# Nanobody design against an Actinomycetota HTH MarR-type domain-containing protein

Target sequence: MAVTRQMRRHRPDNGLTLSQLQLLGEISRAGTTTPAELGVRLHVRAQSLTDSINELLGRGLIARRPDDNDRRRQLIDITDDGARLLQADRDERDAWLHATMRDNLTDLEFDLLMLVAPILRKLAYSDTAAGTLAT

Starting nanobody, numbered sequentially along the chain: QVQLVEYGGGSVQAGGYLRLSCVASGSIFLIIAMGWYRQAPGKERELVASITSLGKANYADSVKGRFTISRDNAKNTVYLQMNSLKPEDTAVYYCAAESFIYLQYDYWGQGTQVTVSS

Co-folded model of the target and the binder:
């Protein structure tokens, strides 16, 4: 996807790989989660996430704590630093996209794109059961 | 940048009601859906209700018939009317917005506490 490639080129340099940013994003969307639950969300085995989780922990972007109700479970949360890093990354990407659309689209083309976007959302969710993407 | 601010949380007795609102500001042209998620301690966030920019609403099974989501496009505001509240509805409620490009919820408010006592 050419647009996706261009957005990757205009990301802030925060020292994370794309897969580490994706993992941080999934933790943010989940709120509190576990490695097992992240594996389900990302369609990978939880063991394959160990190095990435440790990197995010070492940078202080996530925190790990035992579950008070089940001490065998380890809960993972995003930290304030992790949330700020994700917000800065999104802000830079969104600013680039807005400027690119302004510089390359007519007003009519922009308006048509904004009208079509919910229709594309409808089609994208038709392949997932009842639009339950977060669960 | 997109900013979401929640209003209307609080404490109520079981069987009571609350109305939450979420005001969106900033680069809102990227937003094609808004919704409410909730998170109880030690659990992942779960979808409660969502509504698209065209007005199509979806609900979690656990809240169907009790909660209603609506939006005011002129004010960039989404509401969640919560009726017949149960202690199980106790959670932090987050407003969320889905971006045009990624078709997933990428923007979140700071959350508002809802507590339902028996």

All structures and outcomes here are computed predictions about the binding interface, not measurements.

## Step 1: Phe100Met + Ile101Leu

In the binder's CDR3, Phe100 rests on target Leu113 and Ala117, and Ile101 on target Met7 and Leu97. If tested, this pair should come out about level with the starting design, which remains the template. Both replacements keep those contacts, with Met100 adding target Met114 and Leu101 target Asp94. The surface seems to accept these similar hydrophobic side chains.

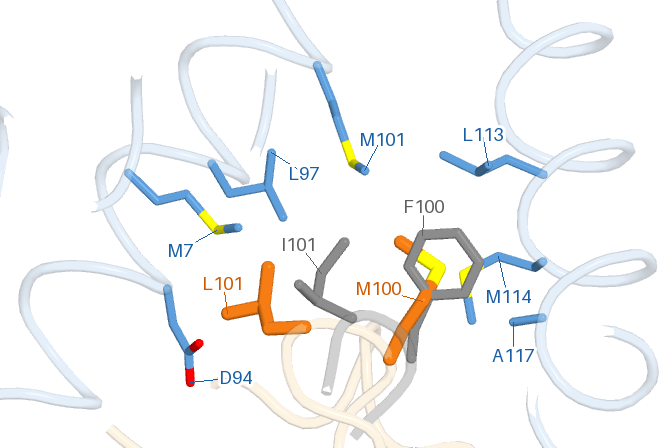
Phe100Met + Ile101Leu near target Met7, Leu97, Leu113 and Ala117, with old side chains gray, new ones orange and target residues blue. These views use one predicted model apiece and draw its polar contacts as dashes; only those that persist from model to model count as bonds in the text.

## Step 2: Glu98Leu

Glu98 in CDR3 forms a salt bridge with target Arg121. Checked in silico, leucine looks like a downgrade. The variant cannot be placed reliably on the target, plausibly because leucine offers the arginine no countercharge.

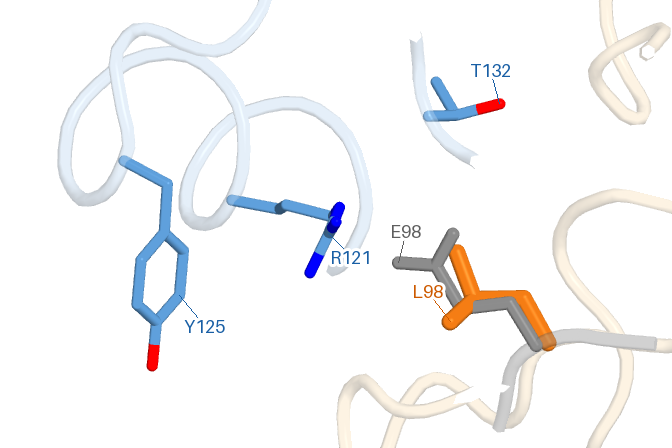
Glu98Leu beside target Arg121, Tyr125 and Thr132.

## Step 3: Phe29Ala

Phe29 in CDR1 leans on target His98. The alanine variant is predicted to enhance affinity and becomes the template. Ala29 still touches that histidine, while binder Leu30 gains target Met114 and binder Tyr107 settles against target Asp94. Removing the ring may let its neighbors seat more closely.

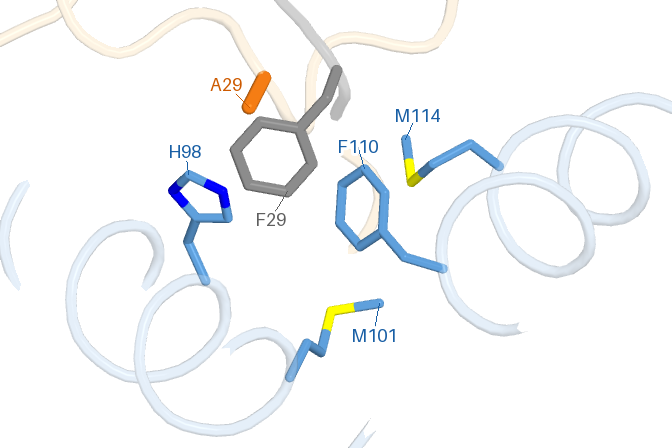
Phe29Ala near target His98, Met101, Phe110 and Met114.

## Step 4: Ser99Pro + Tyr107Leu

Both CDR3 residues hydrogen-bond to target Asp94. Tyr107 also lies against target Gln87 and Arg90, bonding to the latter's backbone. As modeled, the pair severely impairs binding. No dependable bound arrangement emerges. Both hydroxyls are gone and proline constrains the loop, so either substitution could be responsible.

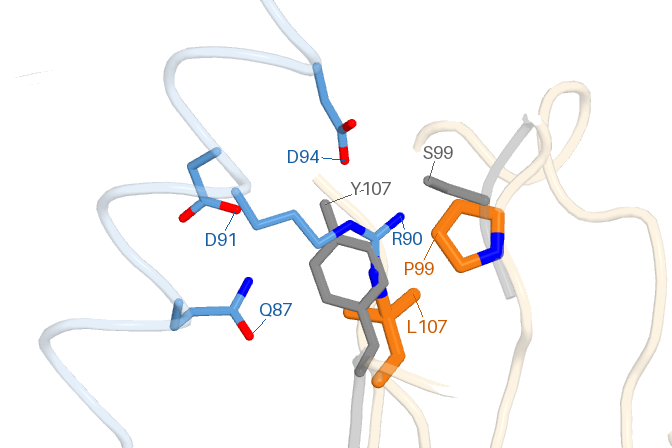
Ser99Pro + Tyr107Leu near target Gln87, Arg90 and Asp94.

## Step 5: Glu98Asp + Tyr105Glu

In CDR3, Glu98 pairs with target Arg121, while Tyr105 only grazes that residue and target Arg29. With both substitutions in place, predicted affinity is lower. The binding geometry becomes uncertain. Aspartate keeps the charge but may be too short for the salt bridge, although Glu105 could equally be the cause.

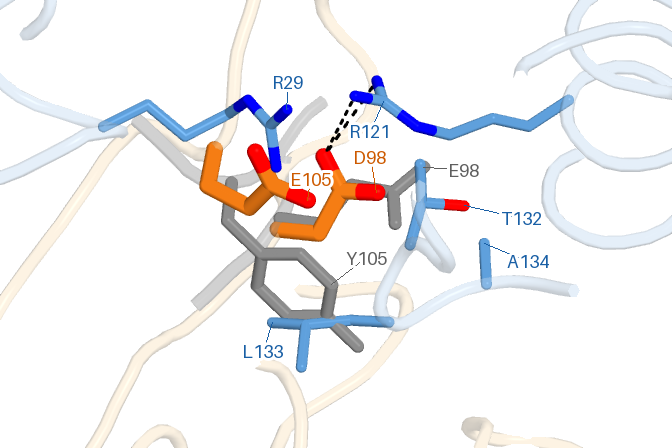
Glu98Asp + Tyr105Glu near target Arg29 and Arg121.

## Step 6: Tyr102Val + Asp106Thr

Tyr102 in CDR3 lies against target Arg90 and Arg93, hydrogen-bonding to the latter. Binder Asp106 forms salt bridges with target Arg29 and Arg90. If tested, this variant should fall behind the template. Val102 makes no lasting contact, and Thr106 replaces the salt bridges with hydrogen bonds. Lost ring packing and lost charge may both matter.

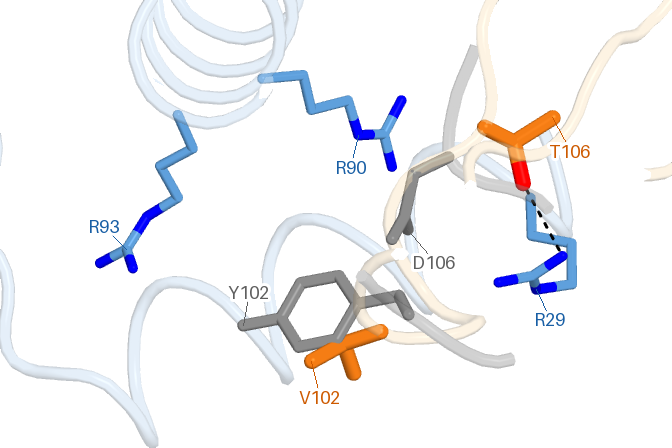
Tyr102Val + Asp106Thr beside target Arg29, Arg90 and Arg93.

## Step 7: Tyr102Phe + Tyr105Pro

Tyr102 contacts target Arg90 and Arg93, while Tyr105 sits at the fringe of target Arg29 and Arg121. In silico, the pair looks like an upgrade, and it becomes the template. Phe102 keeps its packing without the hydrogen bond, Pro105 rests on target Arg29, and binder Ser50 and Thr52 engage target Arg121. The hydroxyl at 102 appears dispensable and proline may steady CDR3, but their contributions cannot be separated.

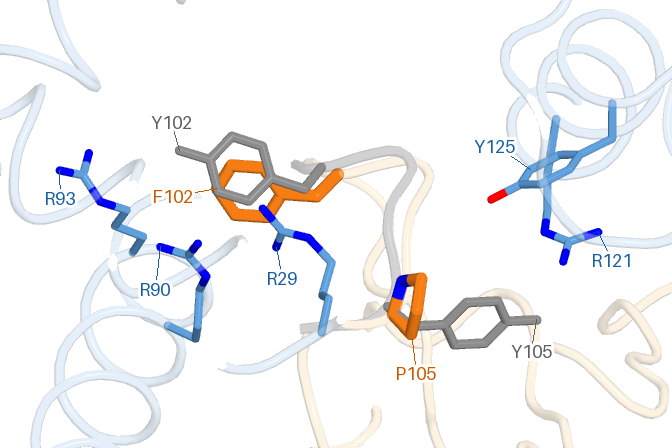
Tyr102Phe + Tyr105Pro near target Arg29, Arg90, Arg93 and Arg121.

## Step 8: Met34Val + Lys56Ile

Met34 in CDR1 has no persistent target contact, and Lys56 in CDR2 lies against target Lys122. This variant is predicted to raise affinity and is carried forward as the template. Val34 stays off the interface, while Ile56 keeps the lysine contact, possibly relieving charge repulsion. CDR3 also shifts: Asp106 gains a salt bridge to target Arg93, and Phe102 takes over target Leu97 from binder Ile101. Either substitution could drive the gain.

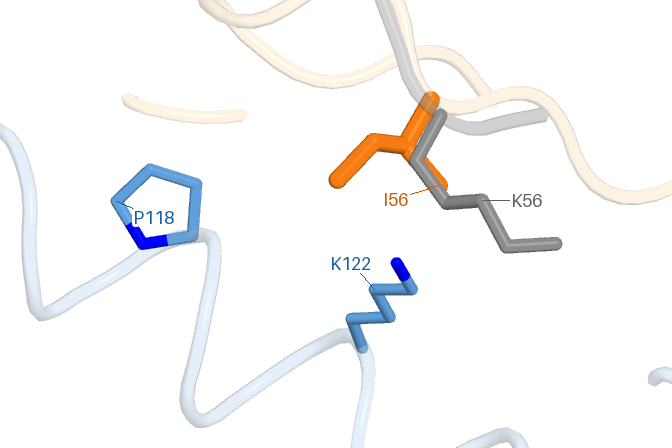
Lys56Ile beside target Pro118 and Lys122.

## Step 9: Thr52Arg + Phe102Trp

Thr52 in CDR2 touches target Pro118 and Arg121, and Phe102 in CDR3 contacts target Met7, Arg93 and Leu97. The modeled pair weakens binding sharply. Arg52 brings positive charge close to target Arg121, which loses its hydrogen bond with binder Ser50. Trp102 leaves target Met7 and Leu97 for Arg90. Repulsion and an oversized ring are both plausible causes.

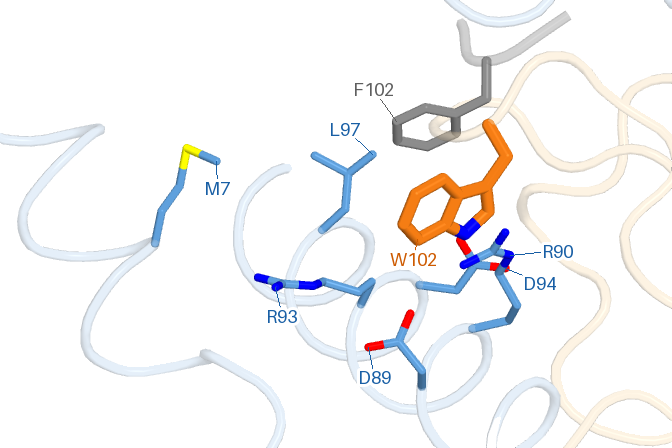
Phe102Trp near target Met7, Arg90, Arg93 and Leu97.

## Step 10: Ala33Tyr

Ala33 in CDR1 sits against target Arg121. Once tyrosine is in the sequence, affinity is expected to be much lower. Tyr33 still touches the arginine, but binder Ser50 and Thr52 lose hold of it. The ring probably crowds a site suited to a small side chain.

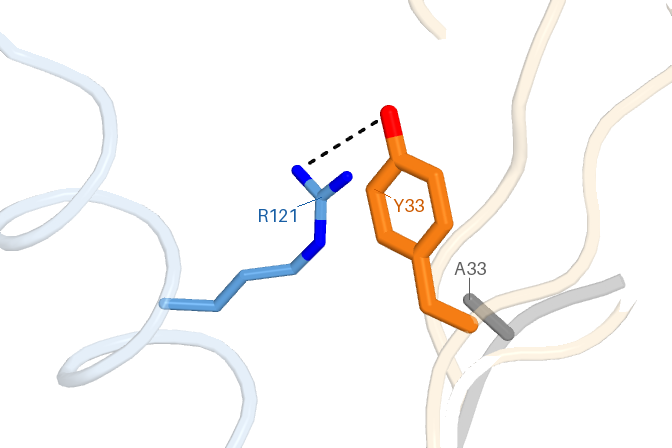
Ala33Tyr against target Arg121.

## Step 11: Phe100Leu

Phe100 now spans a hydrophobic patch of target Leu97, Met101, Leu113, Met114 and Ala117. If tested, leucine should trail the template. It retains only target Leu97 and Met101. Since the longer methionine was tolerated alongside Ile101Leu in step 1, reach may matter more here than aromaticity.

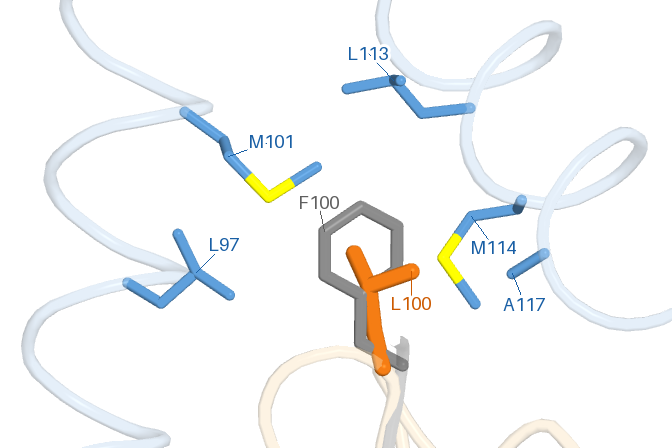
Phe100Leu among target Leu97, Met101, Leu113, Met114 and Ala117.

## Step 12: Ile32Leu + Asp106Asn

Ile32 in CDR1 touches target Pro118, and Asp106 in CDR3 pairs with target Arg29, Arg90 and Arg93. Computationally, this looks like a major downgrade. Leu32 adds target Ala117, but Asn106 merely rests on target Arg90, and binder Ser50 and Thr52 let go of target Arg121. The lost salt bridges are a likely factor, though Leu32 may share the cost.

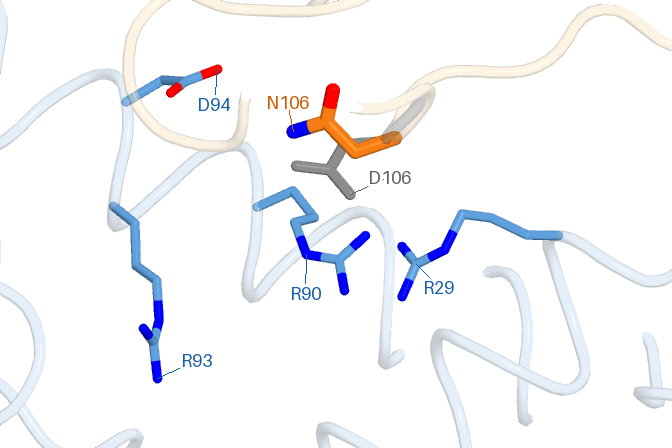
Asp106Asn near target Arg29, Arg90 and Arg93.

## Step 13: Ala29Val + Leu54Phe

Ala29 in CDR1 meets target His98, and Leu54 in CDR2 covers target Pro118 and Ile119. The variant is predicted to lower affinity. Val29 adds target Phe110, Phe54 trades target Ile119 for Leu115, and binder Ile56 loses target Lys122. Extra bulk may displace the loops, but the contacts give no clear explanation.

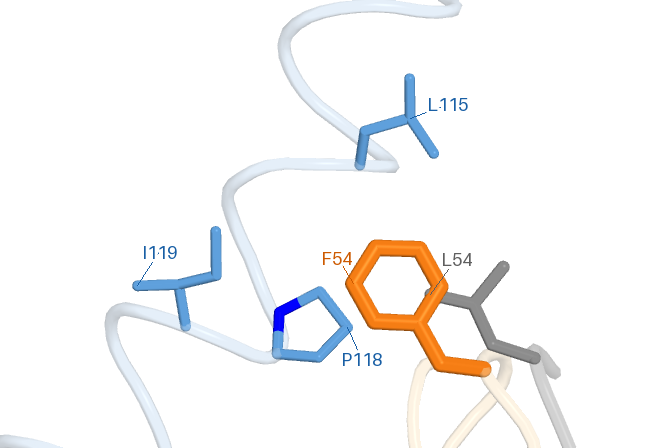
Leu54Phe beside target Leu115, Pro118 and Ile119.

## Step 14: Asp106Gly

Asp106 supplies the negative charge facing target Arg29, Arg90 and Arg93. Modeled alone, glycine appears to impair binding. Only a backbone hydrogen bond to target Arg90 remains at this position. Together with the threonine and asparagine variants, this suggests that the arginine cluster needs a carboxylate.

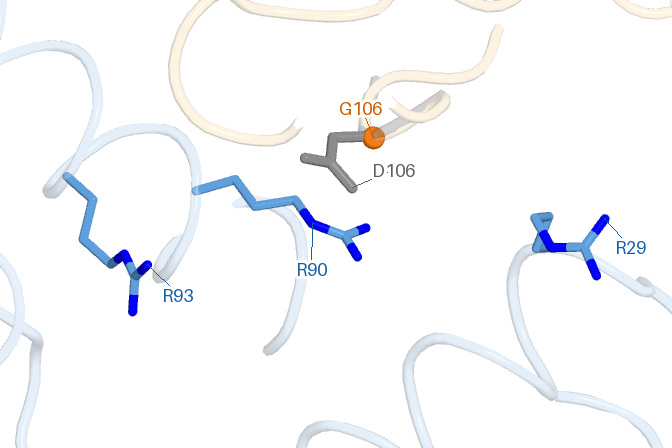
Asp106Gly facing target Arg29, Arg90 and Arg93.

## Step 15: Leu30Phe + Asn58Leu

Leu30 in CDR1 nestles among target Asp94, Leu97, His98, Phe110 and Met114, while Asn58 in CDR2 touches target Tyr125. With both replaced, predicted affinity drops steeply. Phe30 gains target Met101 but loses Asp94, Leu97 and Met114, and binder Ser99 loses its hydrogen bond. Leu58 adds target Leu133. A poorly fitting ring at 30 is a plausible cause, though it is not tested alone.

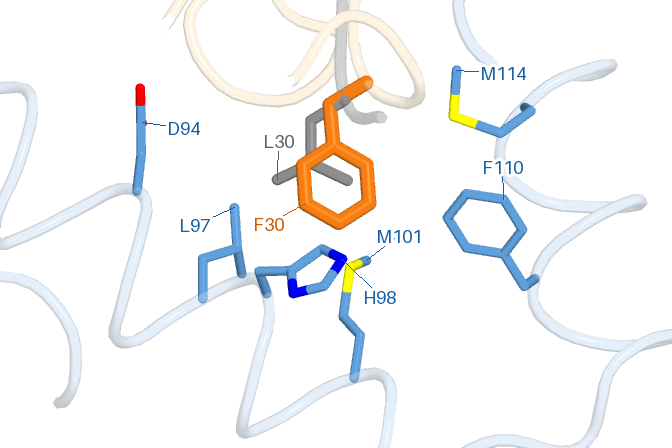
Leu30Phe near target Asp94, Leu97, His98, Phe110 and Met114.

## Step 16: Phe100Asp

Phe100 covers the nonpolar patch formed by target Leu97, Met101, Leu113, Met114 and Ala117. If tested, aspartate should finish far behind the template. It reaches only target Met114 and Ala117. Beyond being short, it probably pays to bury a charge with no partner, which would explain why it fares worse than leucine.

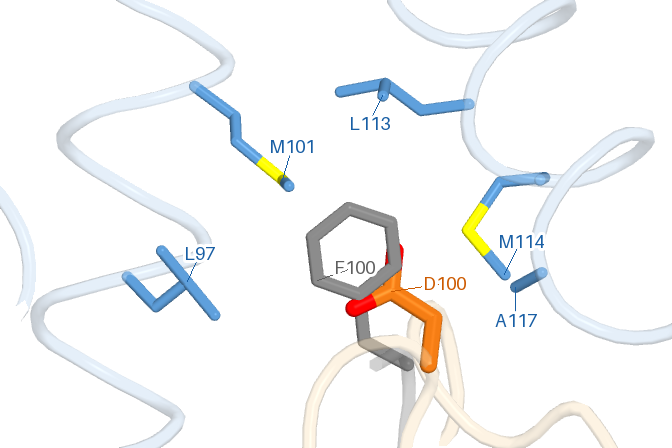
Phe100Asp among target Leu97, Met101, Leu113, Met114 and Ala117.

## Step 17: Leu103Val + Tyr107His

In CDR3, Leu103 lies on target Arg121, and Tyr107 contacts target Gln87, Arg90 and Asp94. In silico, the pair looks like a downgrade. Val103 hardly reaches its arginine. His107 keeps the hydrogen bond to target Asp94 but loses Gln87 and the bond to the Arg90 backbone. Both replacements may simply be too short.

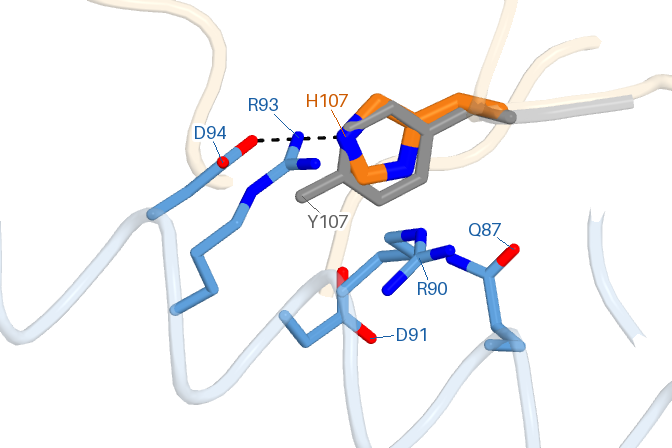
Tyr107His near target Gln87, Arg90 and Asp94.

## The final design and what the target wants

The best design is the template from step 8, carrying Phe29Ala + Met34Val + Lys56Ile + Tyr102Phe + Tyr105Pro. It is predicted to bind far better than the start, with a confidently modeled interface.

Final sequence: QVQLVEYGGGSVQAGGYLRLSCVASGSIALIIAVGWYRQAPGKERELVASITSLGIANYADSVKGRFTISRDNAKNTVYLQMNSLKPEDTAVYYCAAESFIFLQPDYWGQGTQVTVSS

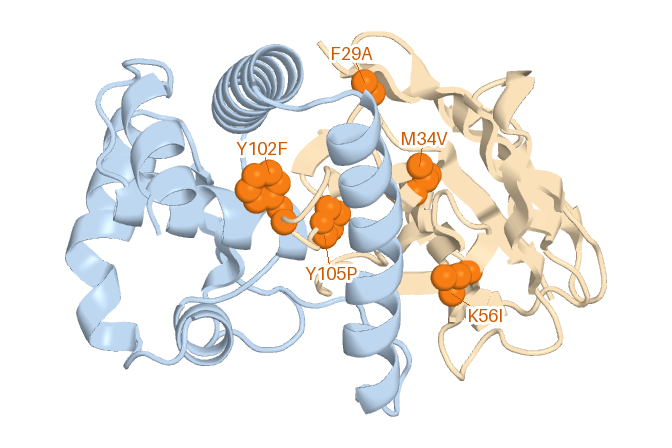
The whole final complex, with the target pale blue, the binder pale orange and side chains that differ from the start as orange spheres.

The predictions favor acidic binder residues opposite the target's arginines: Glu98 for Arg121, and Asp106 for Arg29, Arg90 and Arg93. They also favor a long hydrophobic side chain at binder position 100, phenylalanine or perhaps methionine, across the target's nonpolar patch. Around target Arg121, they favor keeping binder Ala33 small and Ser50 free to hydrogen-bond. Alanine is also preferred at binder position 29.

Evidence from paired substitutions is less direct, but supports binder Leu30 and Phe102 against target Leu97, Ser99 and Tyr107 as hydrogen-bond partners for target Asp94, Pro105 by target Arg29, and uncharged Ile56 by target Lys122. Framework residues Gln39, Glu44 and Arg45 contact the target around Ser28 to Thr33, but are never varied.

The predictions argue against neutralizing either CDR3 acid, shortening or charging position 100, and adding bulk or positive charge beside target Arg121.